Biochemist: One helical glutamate on the target is ringed by antibody side chains in the starting model. The target is a CRM domain-containing protein from Zetaproteobacteria, possibly just one domain of it: MALSSKERKELKARAHHLKPVIRIGQKGITENLVLETEQALDTHELIKVHIAGENGSECKASGLELARQSHAEVVDHIGKTTILYRKQQTQS

The starting antibody Fv, numbered sequentially along each chain, is: VH: QVQLVQSGGGVVQPGRSLKLSCLASGYSYTDYPSNWVKQRPGRGLEWIGRINRKGNYAHYNQDFKDRFTISRDKSKNTLYLQMNSLRPEDTAVYYCARTDGPILLDWGQGTLVTVSS VL: DIQMTQSPSTLSASVGDRVTITCKASENIYNDLSWYQQKPGKAPKLLIYGASSLQTGVPSRFSGSGSGTDFTLTISSLQPDDFATYYCGQNYRIPRTFGQGTKVEVK

Predicted starting complex, target first:
């Protein structure tokens, strides 16, 4: 679900202190990367992703695609970094 | 040591539902993603989907997304495949499998489902 | 989706033969390919992962090679236990996809 303006602002503030725990490399977005990203989101809910690329526009596109495959919301894009959030959901 | 023991198959009529089970021993489903794979007689393998370690998100092959649901029961260490609106082409052996990284490492023995009038 | 194409569909061979099975991906999957062996009535068994890494407990007569789109499984000297069906599977992108299989049968 989409984040409200207040939620996004609060998440951006929390994310400022994070170190990247996920990196998109030369292979791009692989199934293994999606699995690792899901695992990180399950642990932290809010993560910072570093993206190897030559410019911010390419990195933004990659971050959006990883969010889509990981069922996460994009909180922010900063240079070669994308902030992902996935709130825990009740299964039953 | 690691075992996946399957149950829940059988013969059902078209349009009915069936729930397959896969009991794990030697590890916890909370440590590894779990998969379902379909194999029709004389045909190859078809990946149905995967549920994450927490059990709160699943990825599906689009061919199954509208009728099949993957779930699990943490307290019973059991994985499930709910199959709805069954069709004759759903007649197959169904396997559960543990993912270790991106590899389908450990597989259950398979469960035969027959959809016939 | 990434299509995986195996060749040949069926292969007749004798004990002692060198057996080669190929697998082609419809797009670059780097080395994210696995090989599985399946005997009648049994679940698939992982042989090779990462295109060329031998799974624990698999005999050294099995080897895998290739990267990108073209991959090969080789059995250097076929044994009676090796008559089975072999599948390649890509684990590069979701959804996972498999080749249609290669049956290795007695000549």
């Amino acid at each position: 679900m989409a984040l409200s303006s207040k939620e996004r602002k609060e998440l951006k503030a929390r994310a400022h202190h994070l170190k990247p725990v996920i990196r998109i490399g030369q292979k791009g977005i692989t199934e293994n990367l999606v699995l690792e990203t899901e695992q990180a989101l399950d642990t932290h809910e809010l993560i910072k992703v570093h993206i190897a690329g030559e410019n911010g526009s390419e990195c933004k596109a990659s971050g959006l695609e990883l969010a889509r495959q990981s069922h996460a919301e994009v909180v922010d894009h900063i240079g070669k970094t994308t902030i992902l959030y996935r709130k825990q959901q009740t299964q039953s | 040591q690691v075992q996946l023991v399957q149950s829940g198959g059988g013969v059902v009529q078209p349009g009915r539902s069936l729930k397959l089970s896969c009991l794990a021993s030697g590890y916890s489903y909370t440590d590894y993603p779990s998969n379902w794979v379909k194999q029709r007689p004389g045909r190859g393998l078809e990946w149905i989907g995967r549920i994450n370690r927490k059990g709160n998100y699943a990825h599906y092959n689009q061919d199954f997304k509208d009728r099949f649901t993957i779930s699990r029961d943490k307290s019973k260490n059991t994985l499930y495949l709910q199959m709805n609106s069954l069709r004759p082409e759903d007649t197959a052996v169904y396997y559960c499998a543990r993912t270790d990284g991106p590899i389908l490492l450990d597989w259950g023995q398979g469960t035969l489902v027959t959809v016939s009038s | 989706d990434i299509q995986m194409t195996q060749s040949p569909s069926t292969l007749s061979a004798s004990v002692g033969d060198r057996v080669t099975i190929t697998c082609k991906a419809s797009e670059n999957i780097y080395n994210d390919l696995s090989w599985y062996q399946q005997k009648p009535g049994k679940a698939p068994k992982l042989l090779i992962y990462g295109a060329s890494s031998l799974q624990t407990g698999v005999p050294s007569r099995f080897s895998g090679s290739g990267s990108g789109t073209d991959f090969t499984l080789t059995i250097s000297s076929l044994q009676p236990d090796d008559f089975a069906t072999y599948y390649c599977g890509q684990n590069y992108r979701i959804p996972r996809t498999f080749g249609q299989g290669t049956k290795v049968e007695v000549k």

What surrounds that glutamate?

Structural biologist: The target's E31 forms salt bridges with VH R50 and VL R96, and touches VL Y92 and I94. Nearby, the VL loops meet the target's K27 loop, while CDR-H2 reaches its E38, D42 and H71. Every structure and binding effect here is computed, not measured.

Biochemist: In CDR-L1, VL Y30 rests against the target's K27. What does Y30N do?

Structural biologist: It underperforms the start, our baseline, in silico. No reliable placement emerges, so contacts cannot tell us why.

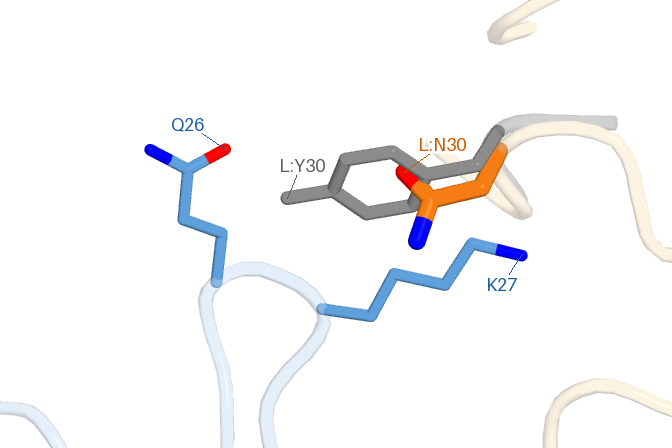
VL Y30N laid onto the baseline pose near target Q26 and K27, with the old side chain gray, the new one orange and target residues blue. Throughout, dashed lines are the polar contacts of just the one model drawn; only those that persist from model to model count as bonds in the text.

Biochemist: And VL Y30D, at the same spot beside K27?

Structural biologist: Predicted affinity is about unchanged, so the baseline stays. The aspartate forms a salt bridge with K27, but VL N31 and D32 lose their bonds to that lysine. Despite small additions elsewhere, this looks like an exchange of partners.

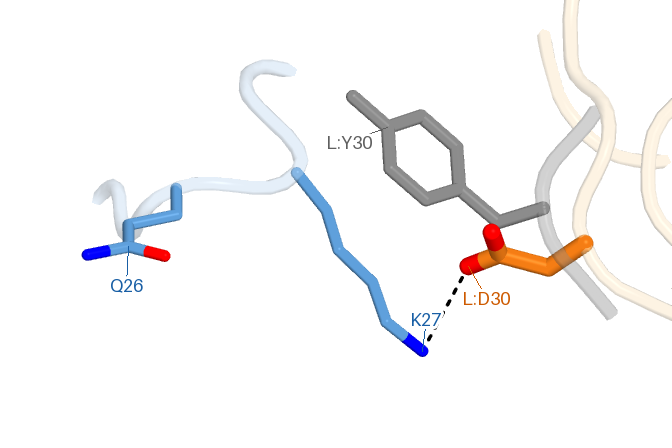
VL Y30D with target Q26 and K27.

Biochemist: Another design pairs VL Y30G, removing that ring, with VH N52K in CDR-H2, where asparagine grazes the target's E38, D42 and R86.

Structural biologist: It runs level with the baseline in silico and is not kept. VH K52 pairs with D42 but sits near the like-charged R86, and VH R50 loses its salt bridge to E38. The glycine makes no lasting contact. Gains and losses may cancel.

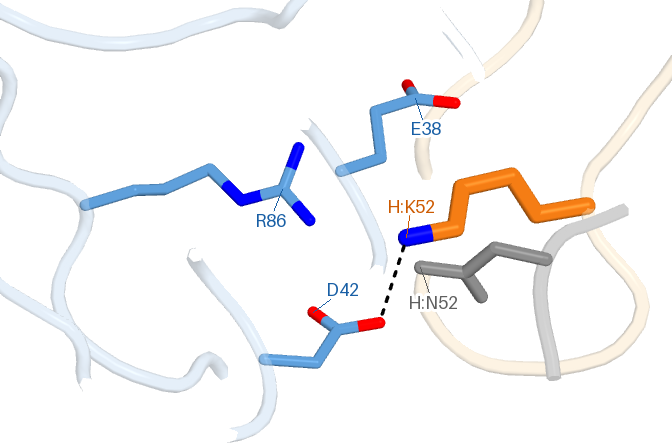
VH N52K with target E38, D42 and R86.

Biochemist: VL D32 has a salt bridge to the target's K27. What about D32Y?

Structural biologist: That is expected to reduce affinity, and the pose is uncertain. Y30D loses the same bridge at no net cost, though it supplies another, so either the missing charge or the ring's bulk could matter.

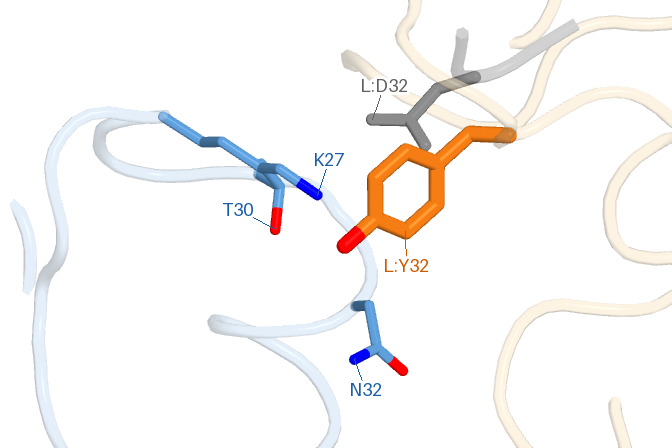
VL D32Y with target K27, T30 and N32.

Biochemist: Does VL Y30H, putting a different ring against K27, change anything?

Structural biologist: It underperforms in silico, without a dependable pose. Aspartate is tolerated here, as is glycine alongside VH N52K, yet asparagine and histidine are not. The contacts leave that pattern unexplained.

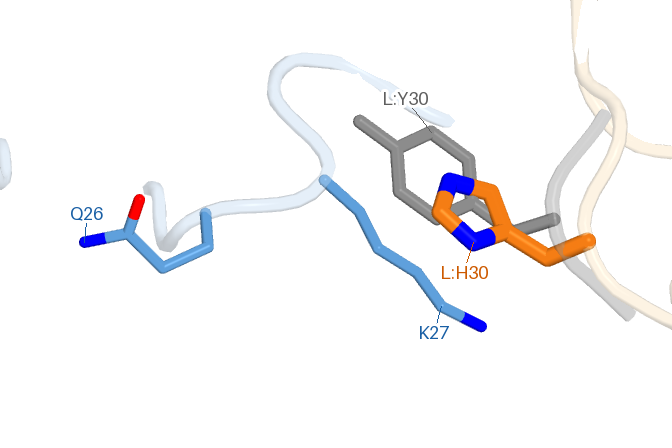
VL Y30H with target Q26 and K27.

Biochemist: What about VH N52H with VH P102R? N52 skims the target's E38, D42 and R86, and P102, in CDR-H3, brushes its N32.

Structural biologist: Together they are expected to reduce affinity. The model cannot settle on a placement. Replacing proline might alter the loop's shape, but either substitution could be responsible.

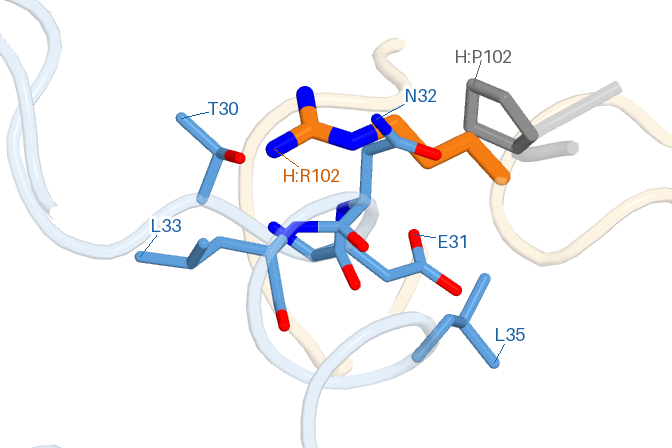
VH P102R laid onto the baseline pose near target T30, E31, N32, L33 and L35.

Biochemist: In CDR-L3, take VL N91S with Y92F. N91 hardly reaches the target's E31. Y92 lies against T30, hydrogen-bonds to the K27 backbone and makes a backbone-to-backbone bond with E31.

Structural biologist: This design outperforms in silico and becomes the baseline. VL F92 lies against K27 and T30 and keeps the backbone bond, while S91 remains marginal. VL N31 and D32 release K27, so those polar links appear dispensable here. A nonpolar ring may suit the lysine's hydrocarbon stem, but neither substitution can be credited alone.

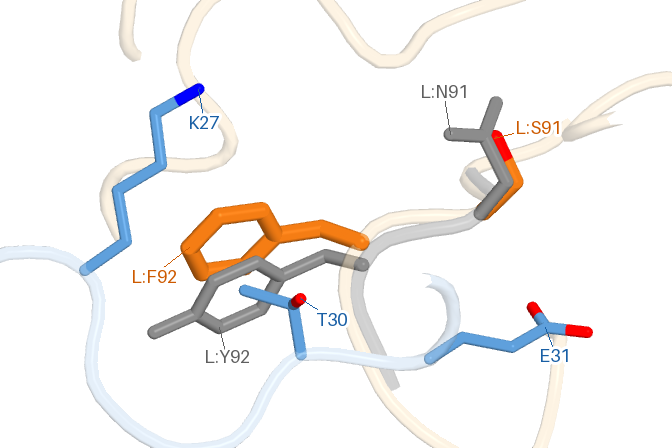
VL Y92F and N91S with target K27, T30 and E31.

Biochemist: Then VH K54P with VL F92D? The lysine touches the target's D42, and the phenylalanine covers K27 and T30.

Structural biologist: That is expected to reduce affinity sharply, and no trustworthy pose remains. Aspartate would replace the ring with a negative charge near E31, while proline could distort CDR-H2. Their effects cannot be separated.

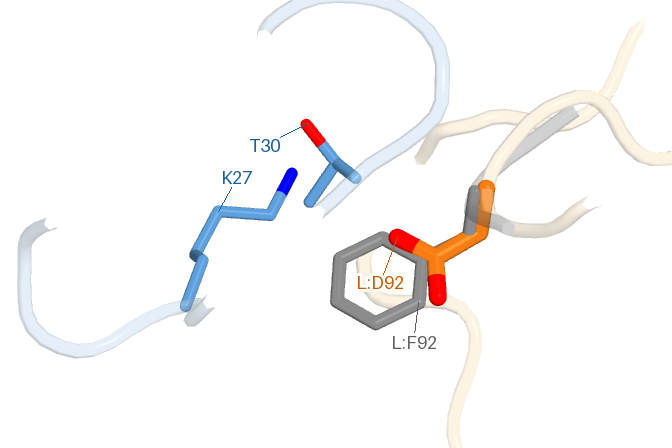
VL F92D with target K27 and T30.

Biochemist: And VL F92W, on that same patch, with VH P33I? That CDR-H1 proline now only grazes the target's L35.

Structural biologist: The pair underperforms by a wide margin in silico. With placement unresolved, I can only suggest that tryptophan is too large or that CDR-H1 relies on proline's rigidity.

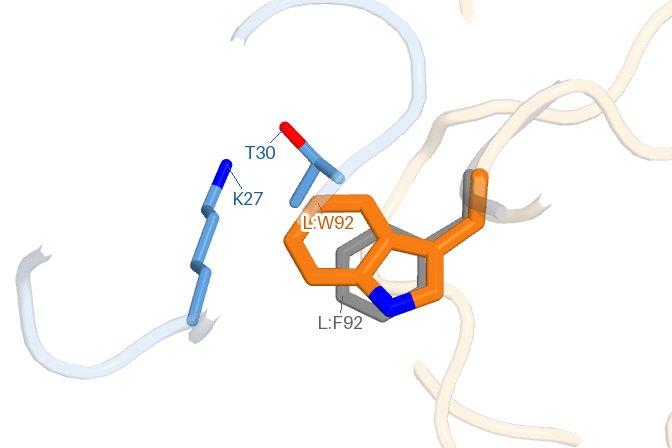
VL F92W laid onto the baseline pose near target K27 and T30.

Biochemist: VH Y57 leans on the target's H71 and R86, hydrogen-bonding to the latter. VL I94 touches its E31 and V34. How does Y57R with I94G fare?

Structural biologist: A large drop in affinity is predicted, with no convincing pose. Arginine would bring positive charge beside R86, and glycine would strip away nonpolar contact. Either or both could hurt.

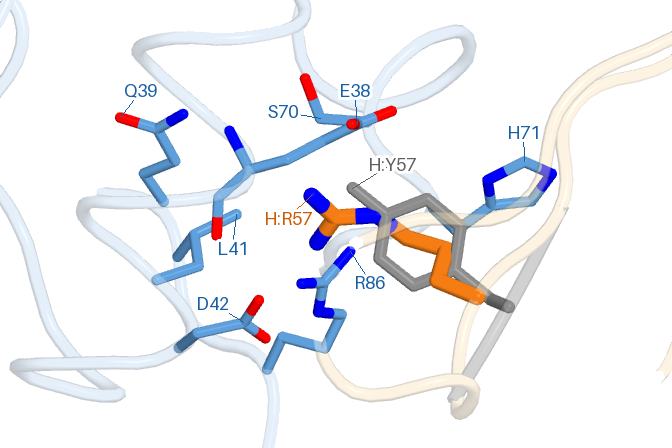
VH Y57R laid onto the baseline pose near target residues including D42, H71 and R86.

Biochemist: VH N56 hydrogen-bonds to the target's D42. What happens with N56Q?

Structural biologist: It makes little difference in silico and is not carried forward. The longer amide gives up D42 and just brushes the target's Q89, suggesting that bond contributes little.

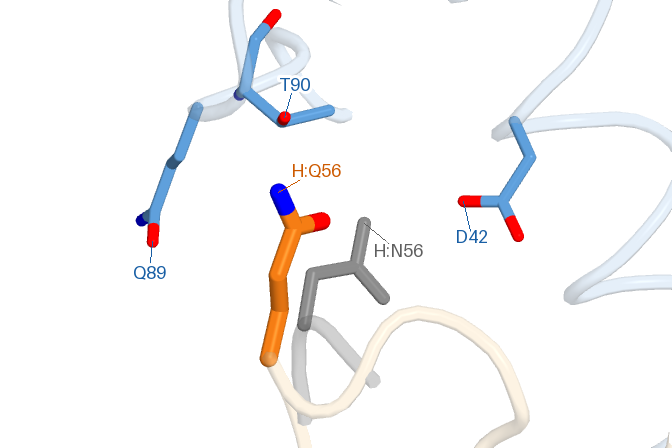
VH N56Q with target D42, Q89 and T90.

Biochemist: And VL I94V alone, shortening the side chain against E31 and V34?

Structural biologist: Valine underperforms in silico. Its placement is unclear, but isoleucine's extra carbon may be needed to fill the space against the helix. That would also fit the design containing I94G.

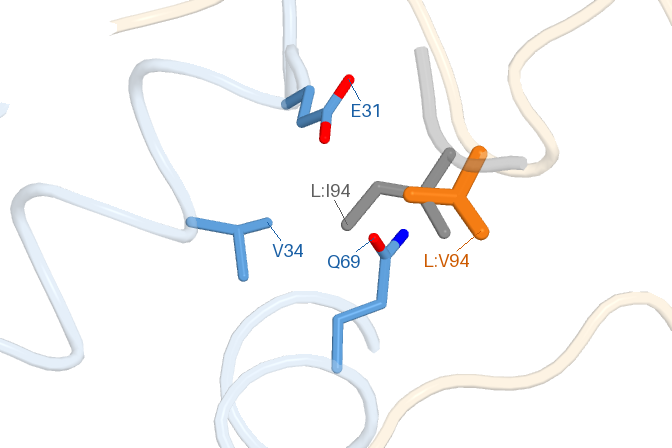
VL I94V with target E31, V34 and Q69.

Biochemist: VH T99, in CDR-H3, has no persistent contact with the target. What about T99Q?

Structural biologist: It is expected to enhance affinity, and joins the baseline. Glutamine hydrogen-bonds to the target's E31. Its greater length probably lets it reach a carboxylate that threonine cannot.

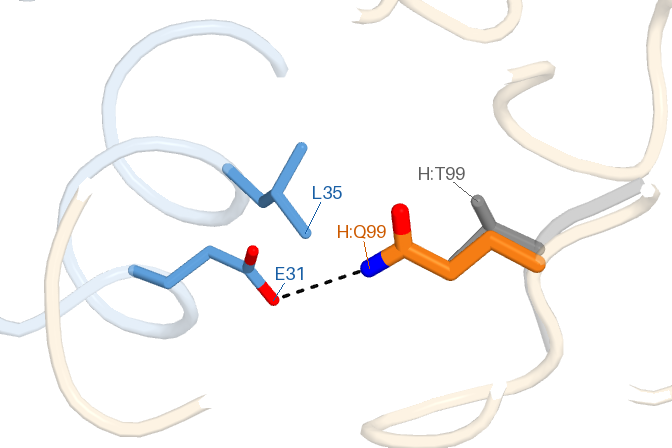
VH T99Q with target E31 and L35.

Biochemist: VH H59 now touches the target's V34 and H71, and hydrogen-bonds to E38 and the Q69 backbone. What does H59N do?

Structural biologist: Asparagine outperforms histidine in silico and is kept. It retains the Q69 bond and gains one to H71, while letting go of V34 and E38. A compact amide may simply fit those polar partners better.

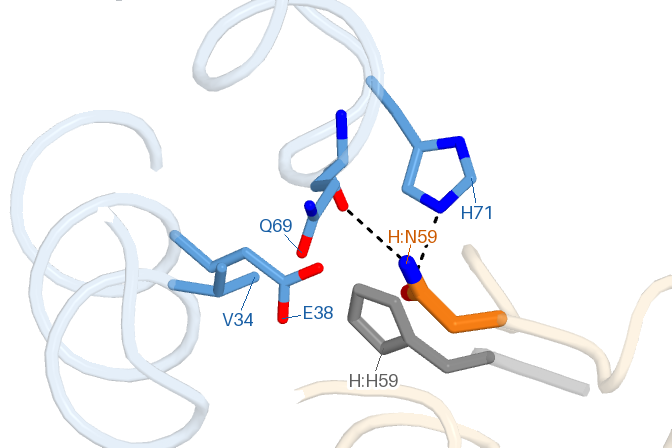
VH H59N with target V34, E38, Q69 and H71.

Biochemist: VL R96 forms a salt bridge with the target's E31. And R96Y?

Structural biologist: Tyrosine is expected to reduce affinity greatly, leaving no credible pose. It cannot supply the positive charge, which probably helps offset the cost of enclosing that glutamate.

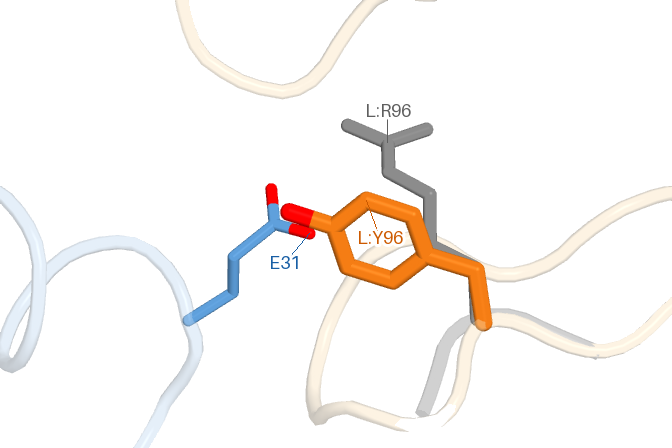
VL R96Y laid onto the baseline pose near target E31.

Biochemist: Which design is best overall?

Structural biologist: The one carrying VH H59N and T99Q with VL N91S and Y92F. It far outperforms the start in silico, though confidence in its predicted interface is only moderate. Its sequence is: VH: QVQLVQSGGGVVQPGRSLKLSCLASGYSYTDYPSNWVKQRPGRGLEWIGRINRKGNYANYNQDFKDRFTISRDKSKNTLYLQMNSLRPEDTAVYYCARQDGPILLDWGQGTLVTVSS VL: DIQMTQSPSTLSASVGDRVTITCKASENIYNDLSWYQQKPGKAPKLLIYGASSLQTGVPSRFSGSGSGTDFTLTISSLQPDDFATYYCGQSFRIPRTFGQGTKVEVK

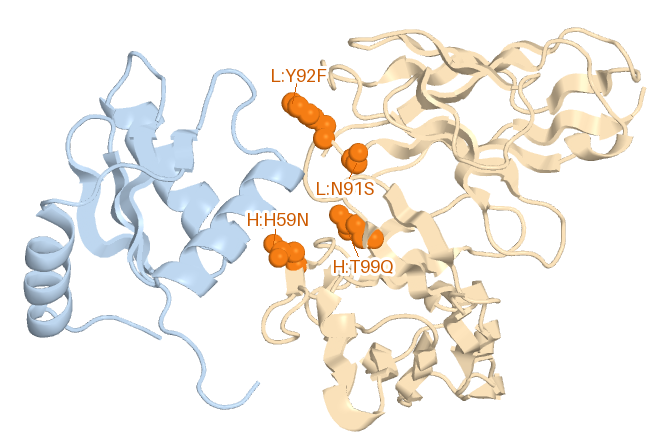
The final complex, with the target pale blue, the binder pale orange and side chains that differ from the start as orange spheres.

Biochemist: So what does this target want from a binder?

Structural biologist: The predictions favor surrounding its E31 with positive charges and hydrogen-bond donors: arginines at VH 50 and VL 96, and glutamine at VH 99. They favor isoleucine at VL 94 against the target's V34, and phenylalanine at VL 92, tested with S91, over K27 and T30. VL R93 bonds to the backbone of that target loop. Around the target's H71, they favor a small amide at VH 59, with VH Y57 retained beside R86.

They argue against tyrosine at VL 96 or 32, shortening VL I94, and asparagine or histidine at VL 30. Aspartate or tryptophan at VL 92 and arginine at VH 57 are suspect too, though each appears only in a pair. New salt bridges to the target's K27 or D42 bring no predicted gain in designs that lose existing ones.